The surface covered by this binder, on a winged helix-turn-helix transcriptional regulator from Pseudomonadota, was made of helices, a short acidic loop and a proline-containing tail at the C-terminus. The binder was a nanobody, and both chains are numbered sequentially, with no antibody numbering scheme. Every structure and binding effect described here was computed, not measured.

Target sequence: MKAIAHPLRLKILCVLGEDQVSVQEIVEAVGTSQSNISQHLAILRDKGILSARKDANRVFYRVSDRRTLRLILLMREVFCGIPAPT

Starting binder: QVQLVESGGGLVQAGGSLRLSCAASGRPIAYFSMGWFRQAPGKEREIVGAIKKLGSSTYYADSVRGRVTISRDYAQNTVYLQMNSLKPEDTAVYYCAAAVYWSGGGELRADQVNYWGQGTQVTVSS

Predicted complex (target, then binder):
């Protein structure tokens, strides 16, 4: 849970949700440097919150598993005001 | 809480162009897929087009395909609808829409929309 206490990491998780998203799409949506985003994505991956997948020249991130996703969707509802699916 | 406020509507001659804006507040538009709907008098609200939350994937209704373009600016938290070659049948109230759970693989349906704007009138004279 401390990994999502950082404002930028929280914003990344709010944008990502249930999606599988490229690093470039995250950069465009969040609005900071690619190197800054990549550092925070690496932290979230190292903590087991996100997993990464390469496809050709792109790296995609998603929430690592179903149980972690349930936790993240609840956090999104509480902190980002995004309704969870029922 | 998300508020969506449309602007840019008005009276325009057939063949003309308009650009509608939708300013969002309360939450970043990066959290939602965004769309435009319209409703003419006596008709049901219908999709004009939609853009996926992330990336550039879009959907446009057949009645407007080739004449409209949806775009957005994450920094200004605003979505746009550029309408060209306007026809009298484009006369309607245009609504901005935000949807949390739209995959972008087909038409965005009105029952998928979580938040609506109040609408802006577009009138196309012949």

In the starting model, the binder's CDR1 loop lay against target C14, V15, C80 and I82. CDR2 met V15, D19, V21 and E25, while CDR3 reached E18 and the tail from I82 to P85. The binder's framework residue Y74 rested on target E28 and A29. Each variant was built on the running best, initially this design, and compared with it.

The R27N variant was predicted to engage the target more strongly than the starting design did. In CDR1, arginine had leaned on target C80 and hydrogen-bonded to its backbone, and asparagine kept only the bond. A short, neutral side chain may make that bond at a lower cost in flexibility. R27N was carried forward.

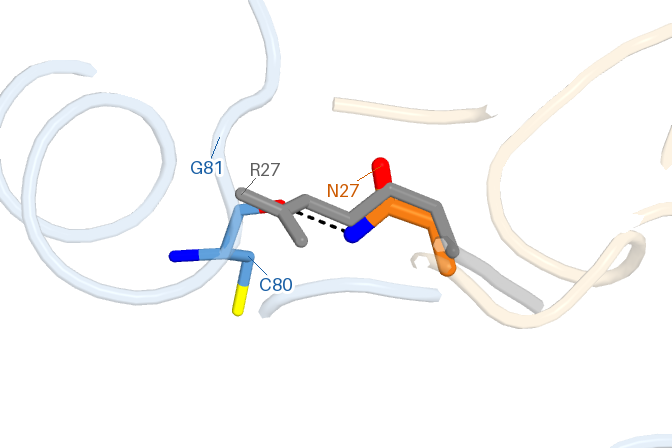
R27N near target C80 and G81, with the old side chain in gray, the new one in orange and target residues in blue. These views use one predicted model apiece and draw its polar contacts as dashes; only those that persist from model to model count as bonds in the text.

Within CDR2, L54I left the computed affinity about the same. Isoleucine, like leucine, lay against target V15, V21 and E25. This partly hydrophobic patch apparently accepted either branching pattern, and the running best kept leucine.

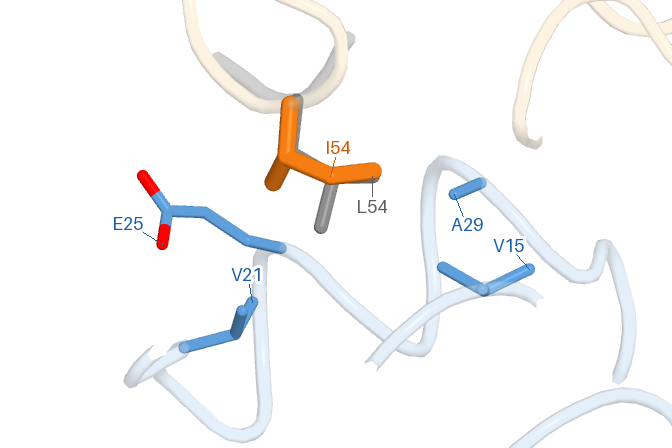
L54I with target V15, V21, E25 and A29.

With G55S, the binder was expected to bind less tightly. Both residues only grazed target E25, so the contacts did not explain the loss. Glycine permits backbone angles that other residues resist, and CDR2 may have relied on that freedom.

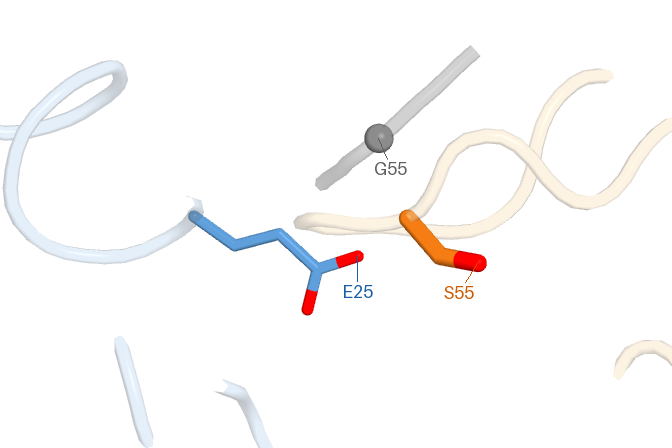
G55S beside target E25.

For K53I with Y115L, the predicted consequence for complex formation was a large loss. In CDR2, K53 had hydrogen-bonded to the backbone of target V15 and formed a salt bridge with D19, though it also sat near the like-charged R76. In CDR3, Y115 had rested on target P83. The variant could not be placed reliably on the target, so its contacts were unknown. An isoleucine side chain cannot make lysine's polar interactions, but either substitution could have been responsible.

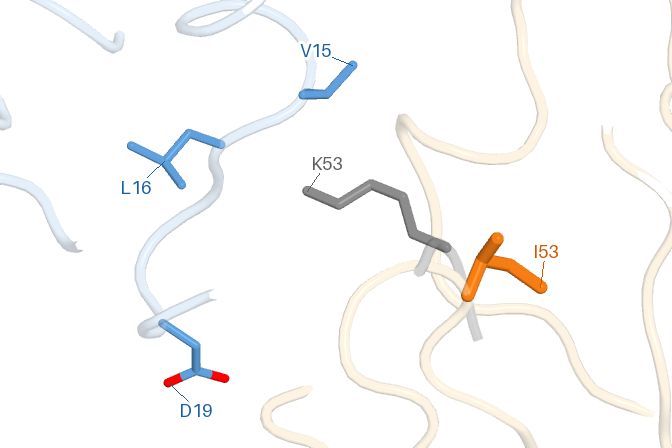
K53I with target V15, L16 and D19.

The variant combining K53S and L54F engaged the target far less strongly in the prediction than the running best did. Serine made no lasting contact, and phenylalanine touched target V21 and E25 but no longer V15. The binder's K52 took up a salt bridge with target D19, and the G55 backbone bonded to E25, without making up the difference. Both positions had let go of V15, a plausible cause, although their shares could not be separated.

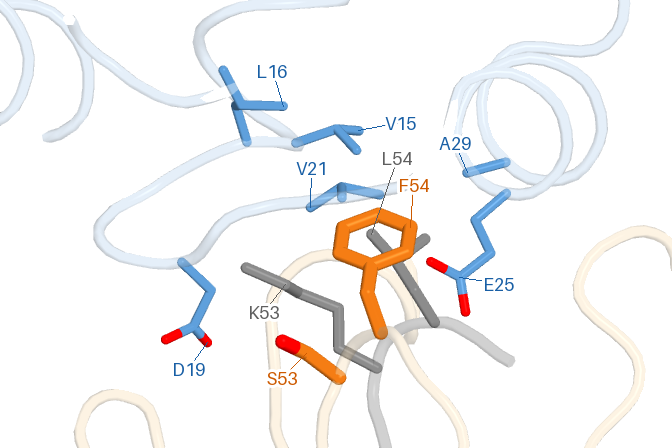
K53S and L54F with target V15, L16, D19, V21, E25 and A29.

In CDR1, A30V decreased the modelled affinity. Alanine had touched target A29, and valine reached V15 as well. Added contact need not be favorable: a branched side chain may have crowded this spot or strained the loop.

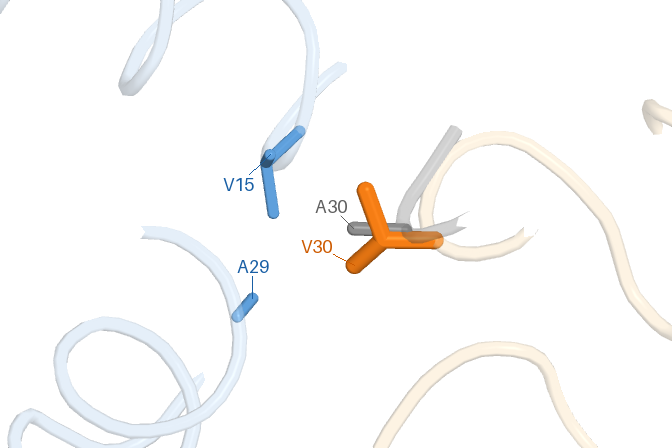
A30V with target V15 and A29.

With L54T and Y115L together, weaker binding was expected. The smaller, more polar threonine kept target V21 but lost V15 and E25, and L115 no longer held P83. The binder's V100 and Y101 also lost their interactions with P83. N27 gained contact with target G81, including a backbone hydrogen bond, and K53 moved away from R76, but these shifts did not compensate. Poorer coverage of either V15 or the tail could have accounted for the result.

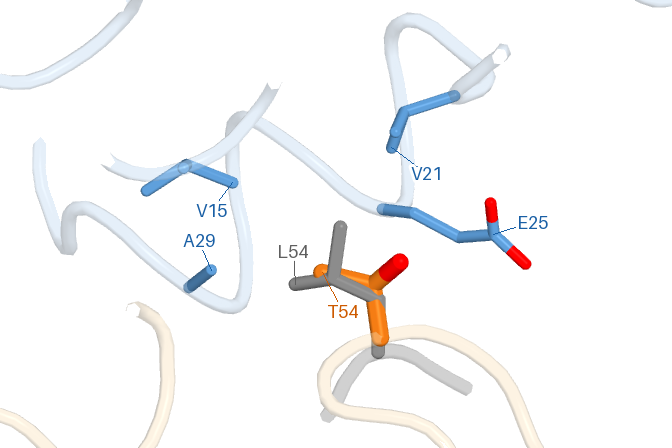
L54T with target V15, V21, E25 and A29.

V100S, in CDR3, made essentially no difference to predicted complex formation. Valine had lain against target I82 and P83, whereas serine gave up I82, stayed on P83 and hydrogen-bonded to its backbone. The binder's Y101 lost its own bond to that backbone and reached target L73, while N114 met P83. In CDR2, K52 paired with target D19 and K53 lost its bond to V15. Gains and losses seemed to cancel, and the running best was unchanged.

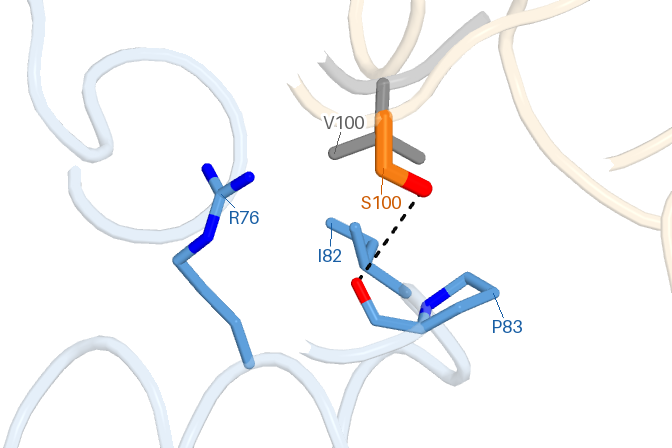
V100S with target R76, I82 and P83.

The variant carrying V100T and Y101F was predicted to engage the target less strongly. Threonine preserved valine's contacts with target I82 and P83, and phenylalanine preserved tyrosine's with E18, A84 and P85. The hydrogen bond from binder position 101 to the P83 backbone disappeared, however, and threonine supplied no replacement. That may have caused the loss, though neither substitution was tried alone.

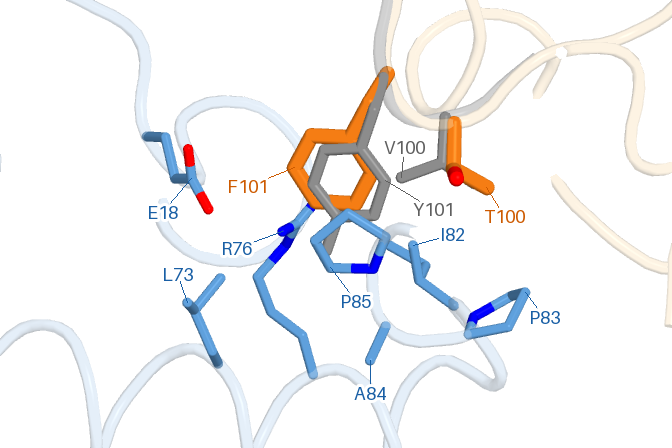
V100T and Y101F with target E18, L73, R76 and I82 through P85.

N27F lowered the binder's computed affinity. Asparagine's hydrogen bond to the backbone of target C80 was gone, and phenylalanine found no stable contact in its place. This site seemed to favor a side chain that could donate a hydrogen bond, as both arginine and asparagine can.

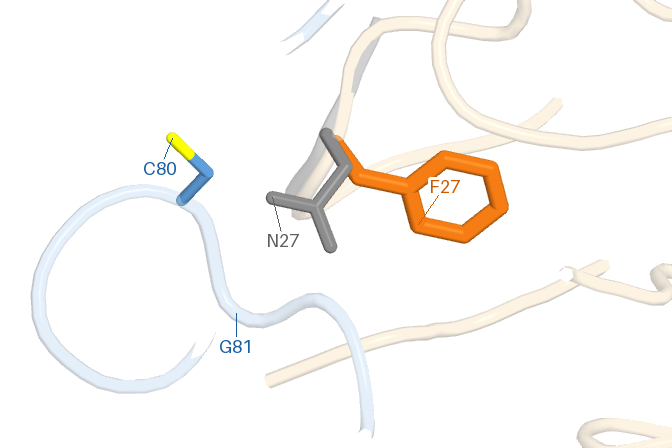
N27F near target C80 and G81.

With Y31I, the binder was expected to bind far less tightly. In CDR1, tyrosine had spanned target C14, V15, C80 and I82, linking two stretches of the target chain. Isoleucine fell short of C80, and the binder's V100 also lost touch with target P83. Hydrophobicity alone was apparently insufficient, and the reach and flat face of the ring probably mattered.

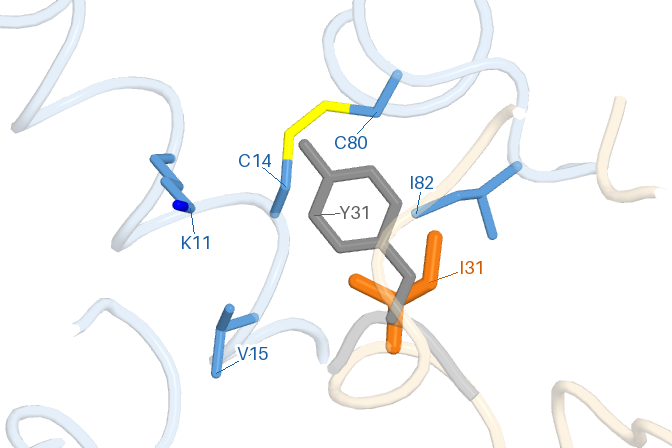
Y31I with target K11, C14, V15, C80 and I82.

L54K brought a large predicted loss in complex formation. Leucine had covered target V15, V21 and E25, but the lysine variant gave no dependable model of the complex. Nearby acidic residues might have seemed to invite a positive charge, yet placing one against two valines was probably costly.

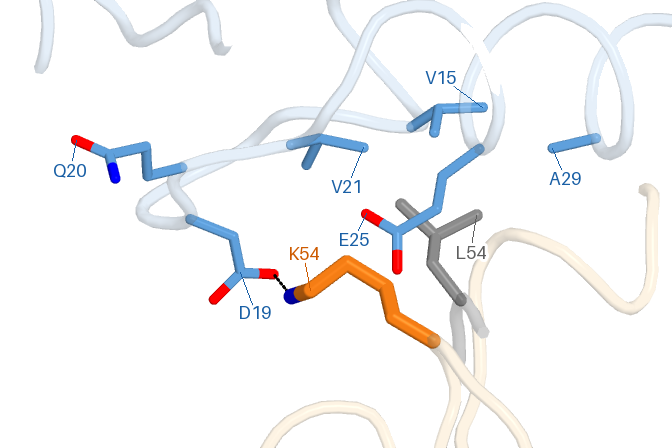
L54K with target V15, D19, Q20, V21, E25 and A29.

The variant with A30M and Y31M was computed to engage the target far less strongly than the running best did. The binder's alanine had touched target A29, and its tyrosine had filled the site around C14, V15, C80 and I82. With the methionines, the binding position was too uncertain to read. The result agreed with the earlier costs of enlarging position 30 and removing the ring at 31, without distinguishing between them.

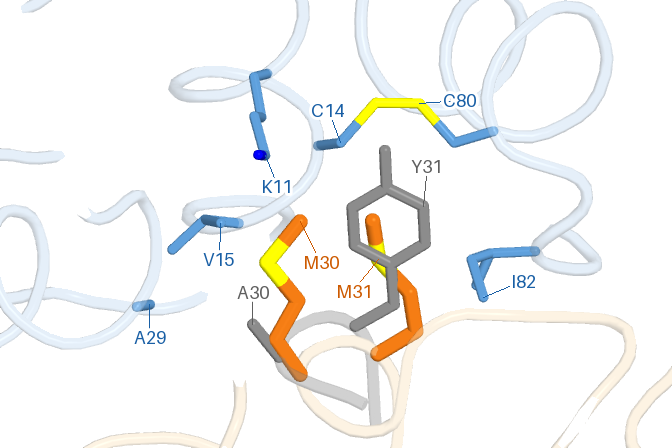
A30M and Y31M with target K11, C14, V15, A29, C80 and I82.

Within CDR2, K53N increased the predicted affinity. Asparagine retained the hydrogen bond to the backbone of target V15 and removed the positive charge near R76. It gave up the salt bridge to D19, but the binder's K52 took that over. The K53S and L54F variant had shown the same handover without holding V15, so the benefit probably lay in relieving repulsion while keeping the backbone bond. K53N joined R27N in the running best.

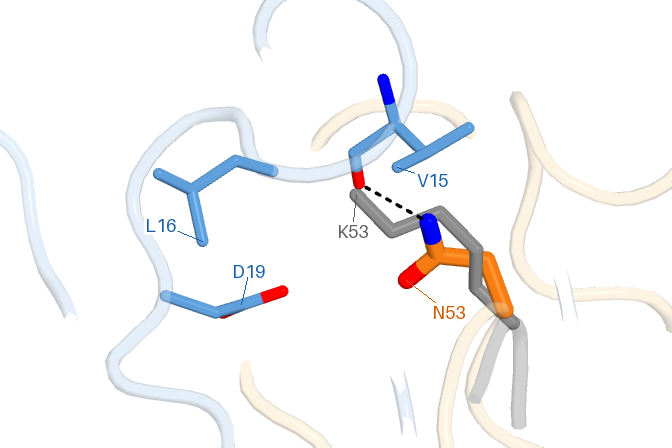
K53N with target V15, L16 and D19.

With V100S and D111T, both in CDR3, tighter binding was expected. Valine, which in this background touched only target I82, gave way to a serine that lay against P83 and bonded to its backbone. The binder's Y101 traded its P83 bond for a hydrogen bond and close contact with target R76, and N114 settled against P83. Neither aspartate nor threonine at binder position 111 made lasting contact with the target. V100S alone had been neutral before K53N was present, so the gain could have reflected D111T, the new background or the combination. Both substitutions were carried forward.

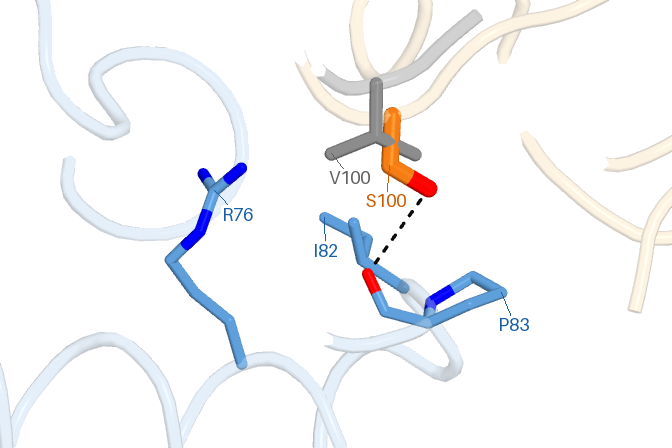
V100S with target R76, I82 and P83.

For A30F, the predicted effect on complex formation was a loss. Alanine now only brushed target V15 and A29, whereas phenylalanine pressed against both and reached K11, and the binder's F32 gained contact with target P83. As with valine, more contact accompanied a poorer result, suggesting that bulk here disturbed the seating of CDR1.

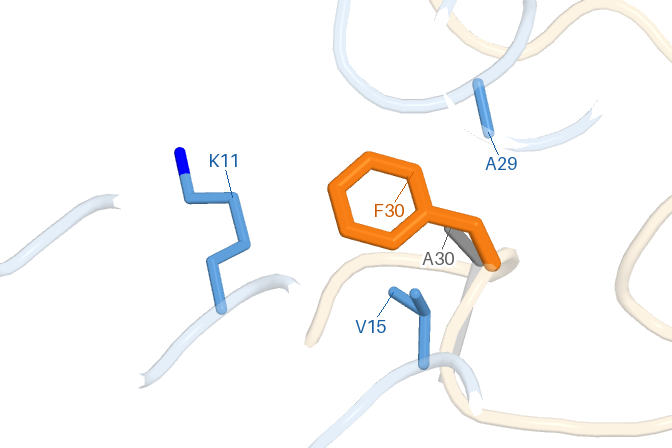
A30F with target K11, V15 and A29.

The best design overall carried R27N, K53N, V100S and D111T. It was predicted to bind far better than the starting design, and its interface was modelled with confidence.

Final binder: QVQLVESGGGLVQAGGSLRLSCAASGNPIAYFSMGWFRQAPGKEREIVGAIKNLGSSTYYADSVRGRVTISRDYAQNTVYLQMNSLKPEDTAVYYCAAASYWSGGGELRATQVNYWGQGTQVTVSS

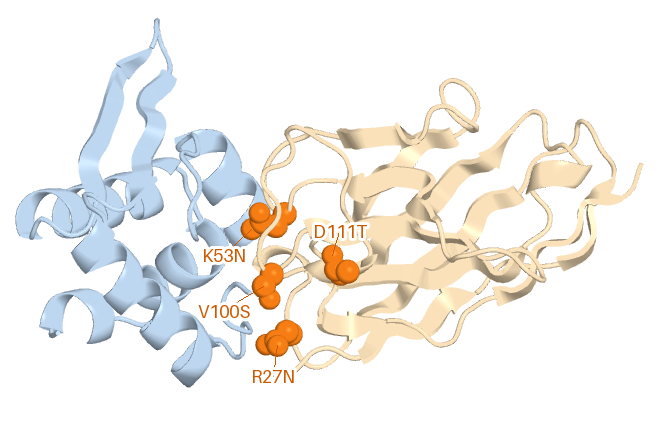
The whole final complex, with the target in pale blue, the binder in pale orange and the side chains that differ from the start as orange spheres.

Against this target, the predictions favored an interface centered on V15 and the C-terminal tail. The binder did best with tyrosine at 31, spanning target C14, V15, C80 and I82, and with leucine or the comparable isoleucine at 54, covering V15 and V21. They favored neutral asparagine at binder position 53, bonded to the V15 backbone, leaving K52 to pair with target D19. Asparagine was also preferred at 27, although its bond to C80 was not among the final model's contacts.

Along the tail, the favored combination placed binder S100, N114 and Y115 around target P83, with Y101 lying across E18, L73, I82, A84 and P85 and bonding to R76. These preferences, like that for T111, were less certain because the evidence came largely from paired substitutions. The binder's Y74 remained on target E28 and A29 but was never varied. The predictions argued against enlarging binder A30 or G55, removing the ring at 31, placing lysine at 54 or phenylalanine at 27, and holding a positive charge close to target R76.